Side-chain changes in a minibinder against a Lachnospiraceae N-acetyltransferase domain-containing protein

Target sequence: MSVNLRKMTSKEYDVFYEYSINNHASELMKEMDISFEDALSQTEAEVQEMLPDGMNTKDNSLMVIEDIPGSRNVGSIWYLYEVTDGVQQIFLCDFVIDESERKKGYATEALSVMERNAIEYGCKVSVLFVAKENEPAQKLYAKCGYIFHREQDDGMYLKKKL

Starting binder, 64 residues: KRKARTEQATENIQIRYRKVAESNGEARELWDKLMGSLGDPELFEKYLRESVRDLARIAFGKSI

Predicted complex (target, then binder):
């Protein structure tokens, strides 16, 4: 099985945005014990800081993961290119496989495509954050060659040399 | 293009980022810079935006 990474259309980005905003606002509302309205406003500010030009923000790739040959949407992946401490790297911001499509190898294939794109871009390292309660993702990243980089209370940063 | 933040949103960002800084040395350095810039609105805004970026990366890292 193979996957392709294709840029989101404006409609696909709107769906991604609404889903992300609502999900993160719900978590923030609980974490901060604030109204959903205030949580939504703050979450929108967070996304605006990461994506000031939306899907067209420089150095950001907001992609659909497509099954080949059917071109069927099986998830999304958002990553960005940056230089940290003089090193060109890719940071994996968000990575979702649709629930009905999980455990079919799509996540592994999507990471492989992202990593090839990063190498072509000139990146030396891939970095991500994974929550400590997200054991399935931790196992996936370990299998894909990611290793511990830095601990934080809610989880850890992982990295992989490309 | 960028929406202005409310004073409440600014305070909430600081509360959340302080918690991150309690367990992360790089976040602690940024926290110290943020608190040290209270008298400099442009520098404070710069560090506040960096804090927001870190918060967003942690929040999105819970997906998959």
């Amino acid at each position: 099985m193979s996957v392709n990474l294709r840029k989101m259309t404006s409609k696909e980005y709107d769906v991604f945005y609404e889903y992300s905003i609502n999900n993160h606002a719900s978590e923030l509302m609980k974490e901060m014990d604030i109204s959903f309205e205030d949580a939504l406003s703050q979450t929108e500010a967070e996304v605006q800081e990461m994506l000031p030009d939306g899907m067209n923000t420089k150095d950001n790739s907001l992609m659909v993961i497509e099954d080949i040959p059917g071109s069927r949407n099986v998830g999304s992946i958002w990553y960005l290119y940056e230089v940290t401490d003089g090193v060109q790297q890719i940071f994996l911001c968000d990575f979702v496989i649709d629930e009905s499509e999980r455990k079919k190898g799509y996540a592994t294939e999507a990471l492989s495509v992202m990593e090839r794109n990063a190498i072509e871009y000139g990146c030396k390292v891939s970095v991500l954050f994974v929550a400590k309660e997200n054991e399935p993702a931790q196992k996936l990243y370990a299998k894909c060659g990611y290793i511990f980089h830095r601990e934080q209370d809610d989880g850890m940063y992982l990295k992989k040399k490309l | 293009k960028r929406k202005a933040r409310t004073e409440q949103a600014t305070e909430n960002i600081q509360i959340r980022y302080r918690k991150v800084a309690e367990s992360n040395g790089e976040a602690r350095e940024l926290w110290d810079k943020l608190m040290g810039s209270l008298g400099d609105p442009e520098l404070f805004e710069k560090y506040l935006r960096e804090s927001v970026r870190d918060l967003a990366r942690i929040a999105f890292g819970k997906s998959i």

The site on this N-acetyltransferase domain-containing protein spanned helices carrying Met32, Gln42, Glu46, Glu49 and Met50, and strands carrying Trp78, Glu82, Phe91, Phe129 and Arg150. All structures and changes in binding were predicted, not measured. Each mutant was made from the template, meaning the best design so far, and compared with it.

Valine in place of Glu26 seemed to help predicted binding, and this mutant became the template. In the binder's second helix, valine still lay against target Arg150 but gave up the salt bridge, so the contacts did not explain the gain.

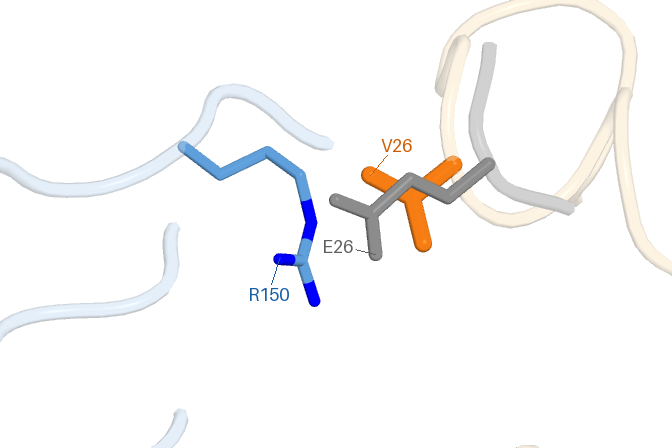
Valine (orange) in place of binder Glu26 (gray), with target Arg150 in blue. Each close-up shows one of several predicted models, with close polar atoms joined by dashes; only those that persist from model to model count as bonds in the text.

With glycine in place of Ile58, computed binding fell steeply. This third-helix isoleucine had rested on target Phe129, and without it the binder had no reliable placement. Glycine probably both removed a hydrophobic contact and loosened the helix.

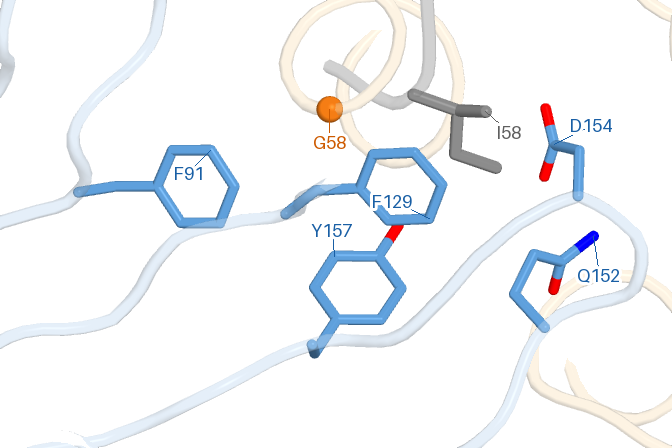
Glycine in place of Ile58, with target Phe91, Phe129 and Tyr157.

The mutant with alanine in place of Ile58 and glycine in place of Ala59 was predicted to grip less tightly. Ala58 still reached target Phe129 and the Gly59 backbone hydrogen-bonded to target His24, but binder Ser23 lost its hold on target Asp153. Either smaller residue could have been responsible.

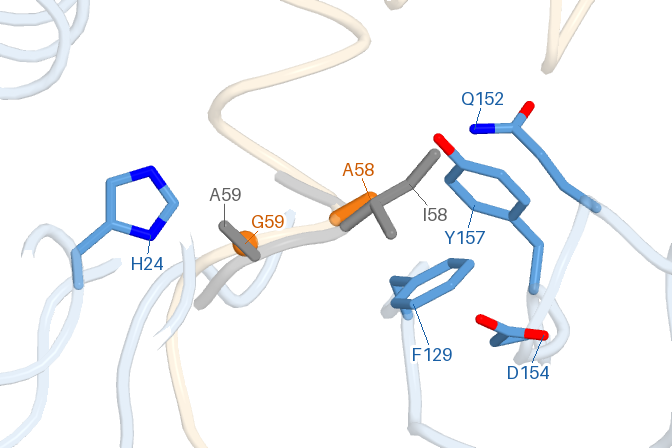
Alanine and glycine in place of Ile58 and Ala59, with target His24 and Phe129.

With glutamine in place of Ala9 and lysine in place of Arg57, modelled binding was better than the template's, and both were kept. In the first helix, Ala9 had only grazed target Gln42, whereas Gln9 packed against it, bonded to it through the backbone and hydrogen-bonded to target Ser41. Lys57 preserved the salt bridge to target Glu82 and the contact with Phe91, adding Met50. Neither mutation could be credited alone.

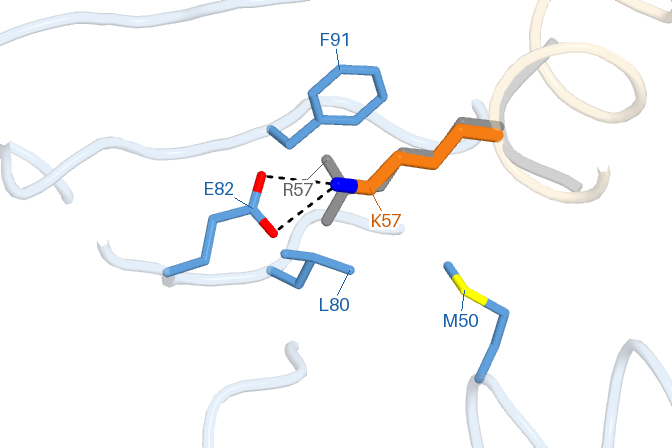
Lysine in place of Arg57, with target Met50, Glu82 and Phe91.

Serine in place of Asn12 appeared to hurt predicted binding badly. From the first helix, asparagine had touched target Met32 and hydrogen-bonded to Gln42. Serine was presumably too short to do both, and no convincing complex emerged.

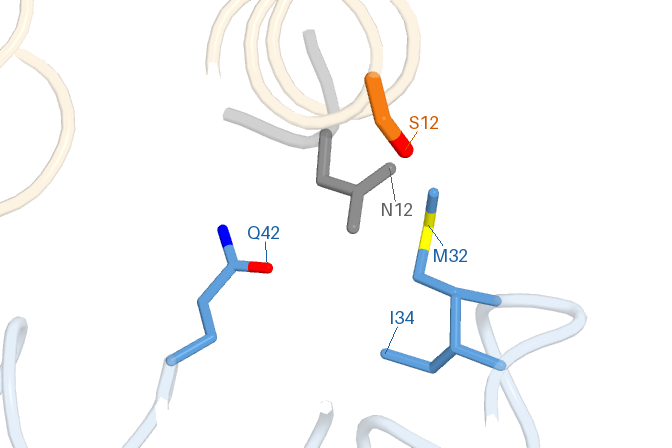
Serine in place of Asn12, overlaid on the earlier pose, with target Met32 and Gln42.

Glycine in place of Val20 sent computed binding sharply downward. Valine had only brushed target Gln152, and glycine made no lasting contact. Contacts shifted elsewhere, including losses at binder Gln9, Ser23 and Asn24, suggesting that valine mainly steadied the first helix.

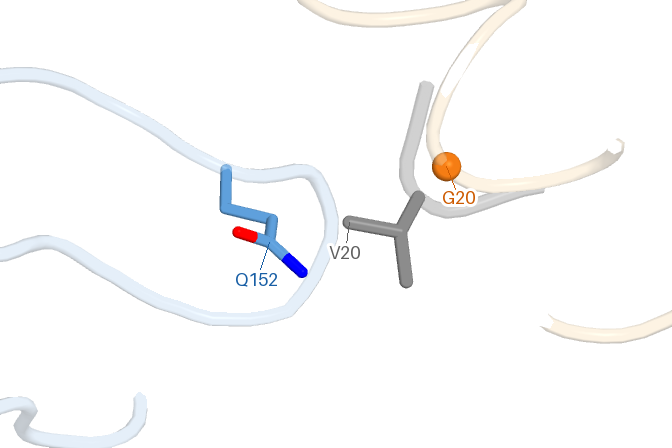
Glycine in place of Val20, with target Gln152.

The form with tryptophan in place of Arg49 and threonine in place of Gly61, both in the third helix, was predicted to hold far less tightly. Trp49 stayed against target Glu49 without the salt bridge. Thr61 hydrogen-bonded to the backbones of target Cys93 and Phe129, which glycine had scarcely met, but binder Phe60 and Lys62 lost contacts. Lost charge or crowding may have outweighed the new bonds.

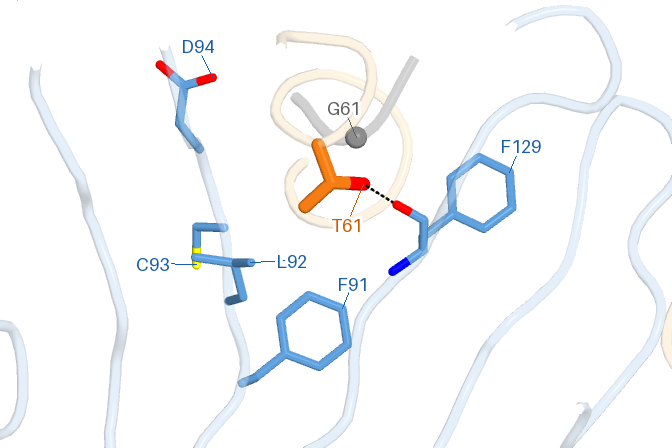
Threonine in place of Gly61, with target Cys93, Asp94 and Phe129.

With glutamine in place of Asn24 and lysine in place of Arg53, expected binding was far worse than the template's. Loop residue 24 still touched target Arg150 but lost its hydrogen bonds to Arg150 and Gln152. Third-helix residue 53 kept target Met50 but lost Glu49. Similar chemistry apparently could not make up for altered reach.

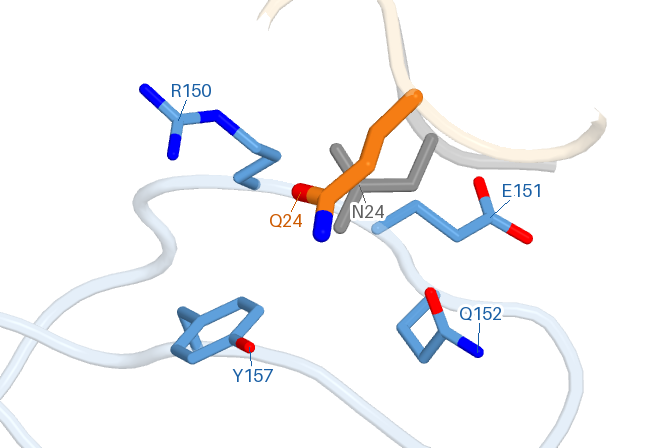
Glutamine in place of Asn24, with target Arg150 and Gln152.

Leucine in place of Val20 with glutamate in place of Arg53 seemed very damaging to predicted binding. Valine had skimmed target Gln152 and arginine had lain across Glu49 and Met50, but this mutant could not be placed with confidence. Added bulk and reversed charge were both plausible causes.

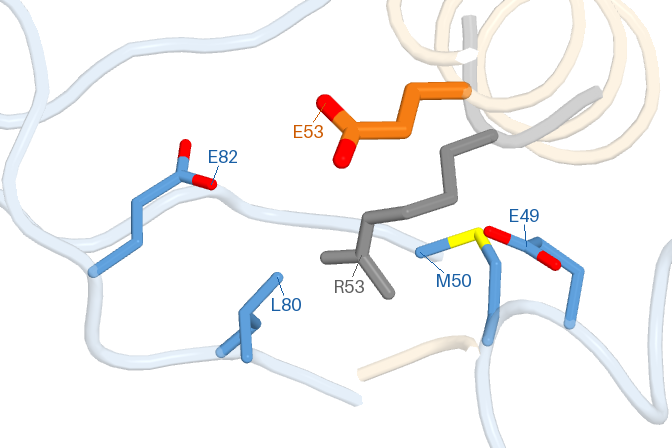
Glutamate in place of Arg53, with target Glu49, Met50 and Glu82.

For glutamate in place of Lys57 and lysine in place of Ser63, the computed direction was steeply downward, with no dependable pose. Lys57 had paired with target Glu82, which glutamate would likely repel. Ser63, late in the third helix, had made only glancing contact with target Asn23 and His24, though lysine there may also have cost something.

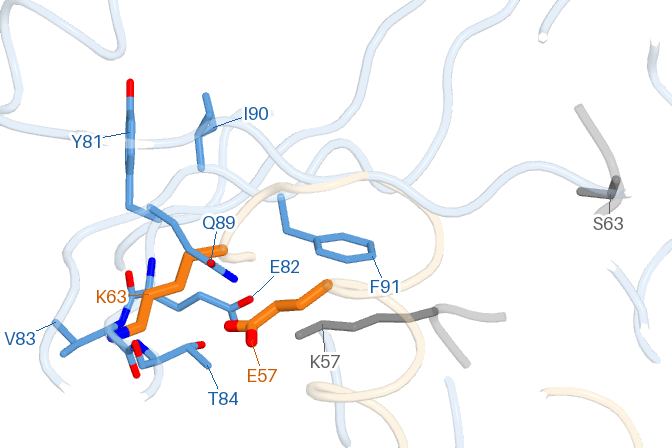
Glutamate and lysine in place of Lys57 and Ser63, overlaid on the earlier pose, with target Glu82 and Phe91.

The mutant with tyrosine in place of Arg53 was modelled as gripping less tightly. The ring still covered target Glu49 and Met50, but binder Phe60 lost target Asp94 and binder Lys62 lost target Asp154, despite gains elsewhere. A positive charge probably suited this acidic neighbourhood better.

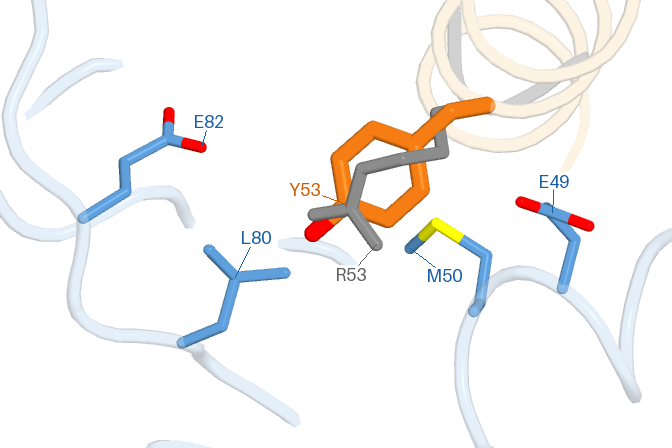
Tyrosine in place of Arg53, with target Glu49 and Met50.

With leucine in place of Arg16 and aspartate in place of Asn24, predicted binding was much poorer than the template's, and the pose was uncertain. First-helix Arg16 had leaned on target Leu28 and Met32 and formed a salt bridge with Glu46, which leucine could not supply. Aspartate meanwhile removed the loop side chain's hydrogen-bond donor. The two effects could not be separated.

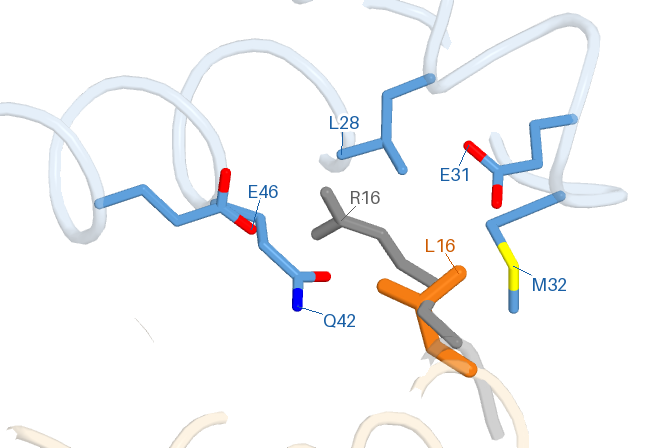
Leucine in place of Arg16, overlaid on the earlier pose, with target Leu28, Met32 and Glu46.

Glutamate in place of Arg53, now alone, appeared to hurt computed binding severely. Arginine's packing on target Glu49 and Met50 gave way to an unsettled complex, plausibly through repulsion between acids. This mutation therefore sufficed for a large loss without Leu20.

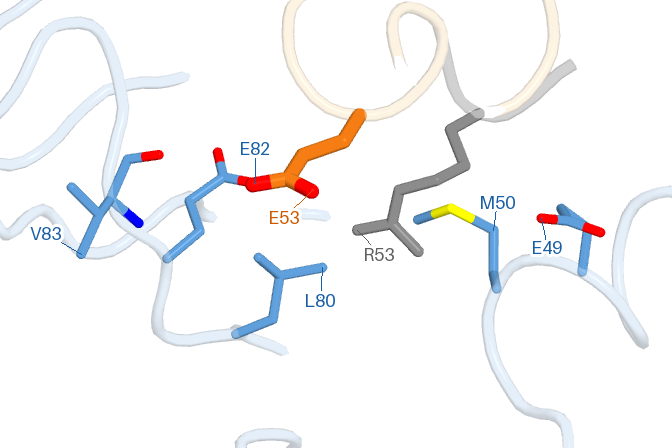
Glutamate in place of Arg53, overlaid on the earlier pose, with target Glu49, Met50 and Glu82.

Histidine in place of Lys57 moved predicted binding downward. It retained target Phe91 but lost Met50 and the Glu82 salt bridge, as might be expected of a shorter, mostly neutral side chain.

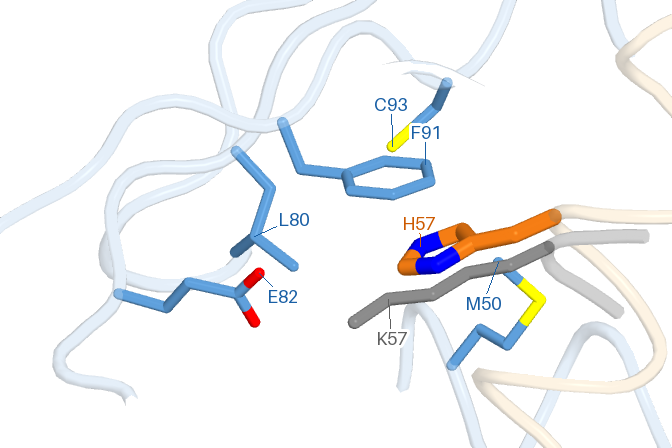
Histidine in place of Lys57, with target Met50, Glu82 and Phe91.

The form with tryptophan in place of Asn24 and leucine in place of Phe60 was expected to grip far more weakly, and found no trustworthy pose. Asn24 had hydrogen-bonded to target Arg150 and Gln152, while third-helix Phe60 had filled a pocket of target Ser20, His24, Val47, Trp78 and Asp94. Either loss could have mattered.

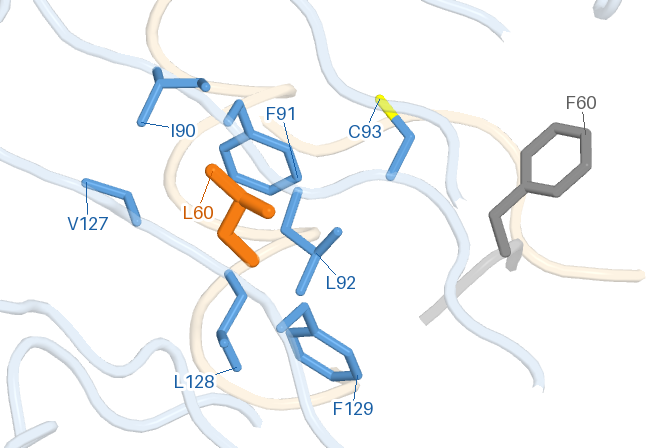
Leucine in place of Phe60, overlaid on the earlier pose, with target Phe91, Cys93 and Phe129.

With glutamate in place of Val26 and valine in place of Ala56, modelled binding surpassed the template's, and both were carried forward. Glu26 restored the salt bridge to target Arg150. In the third helix, Val56 reached target Glu46 as well as the Met50 that alanine had touched. Fuller packing was a tempting explanation, since valine had earlier beaten Glu26, but Val56 was not tested alone.

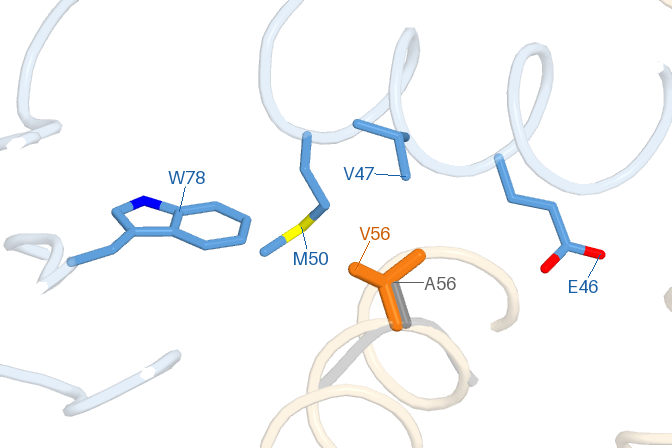
Valine in place of Ala56, with target Glu46 and Met50.

Leucine in place of Phe60, by itself, seemed to hurt predicted binding. It kept target Trp78 and picked up Cys93, but lost Ser20, His24, Val47 and Asp94. The pocket apparently needed the breadth of the ring.

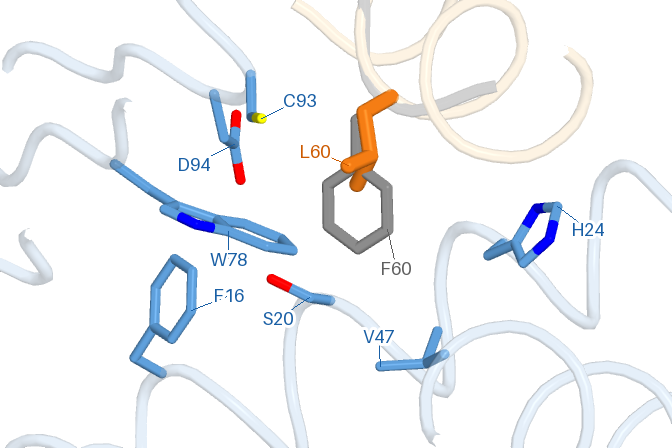
Leucine in place of Phe60, with target His24, Val47, Trp78 and Cys93.

Tyrosine in place of Arg5 moved computed binding upward and was kept. In the binder's opening loop, a salt bridge to target Glu49 became a hydrogen bond, and the ring settled on target Ala45. That packing probably repaid the lost charge, even though binder Glu26 now sat near the like-charged target Asp85.

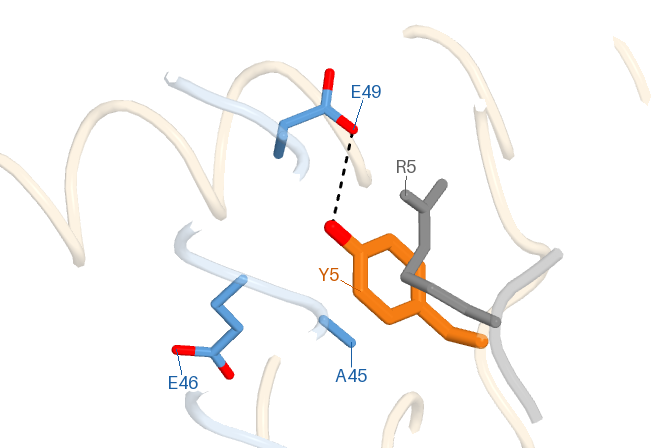
Tyrosine in place of Arg5, with target Ala45 and Glu49.

That mutant was the best overall, with a confidently modelled interface and far better predicted binding than the start. It differed from the start by Tyr5, Gln9, Val56 and Lys57.

Final sequence: KRKAYTEQQTENIQIRYRKVAESNGEARELWDKLMGSLGDPELFEKYLRESVRDLVKIAFGKSI

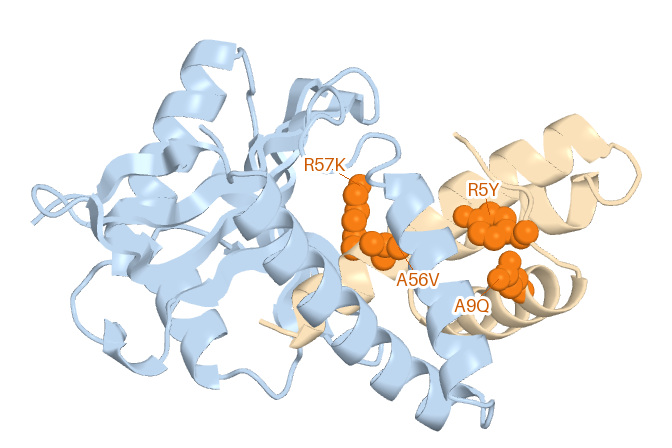
The final complex, with the target pale blue, the binder pale orange and side chains differing from the start as orange spheres.

The predictions favored a binder with hydrophobic anchors on its third helix: phenylalanine at 60 in the target's Trp78 pocket, isoleucine at 58 on target Phe129, and probably valine at 56 on target Met50. Beside these they favored long, positive side chains, Arg53 and Lys57, facing target Glu49 and Glu82. Elsewhere on the binder they preferred tyrosine at 5, asparagine at 12 and valine at 20. Support for Gln9, Arg16, Asn24, Arg49 and Gly61 came only from paired mutations, and position 26 did not need its salt bridge. They disfavored glycine at 20 or 58, smaller side chains at 12 or 60, and the loss or reversal of positive charge at 53 or 57.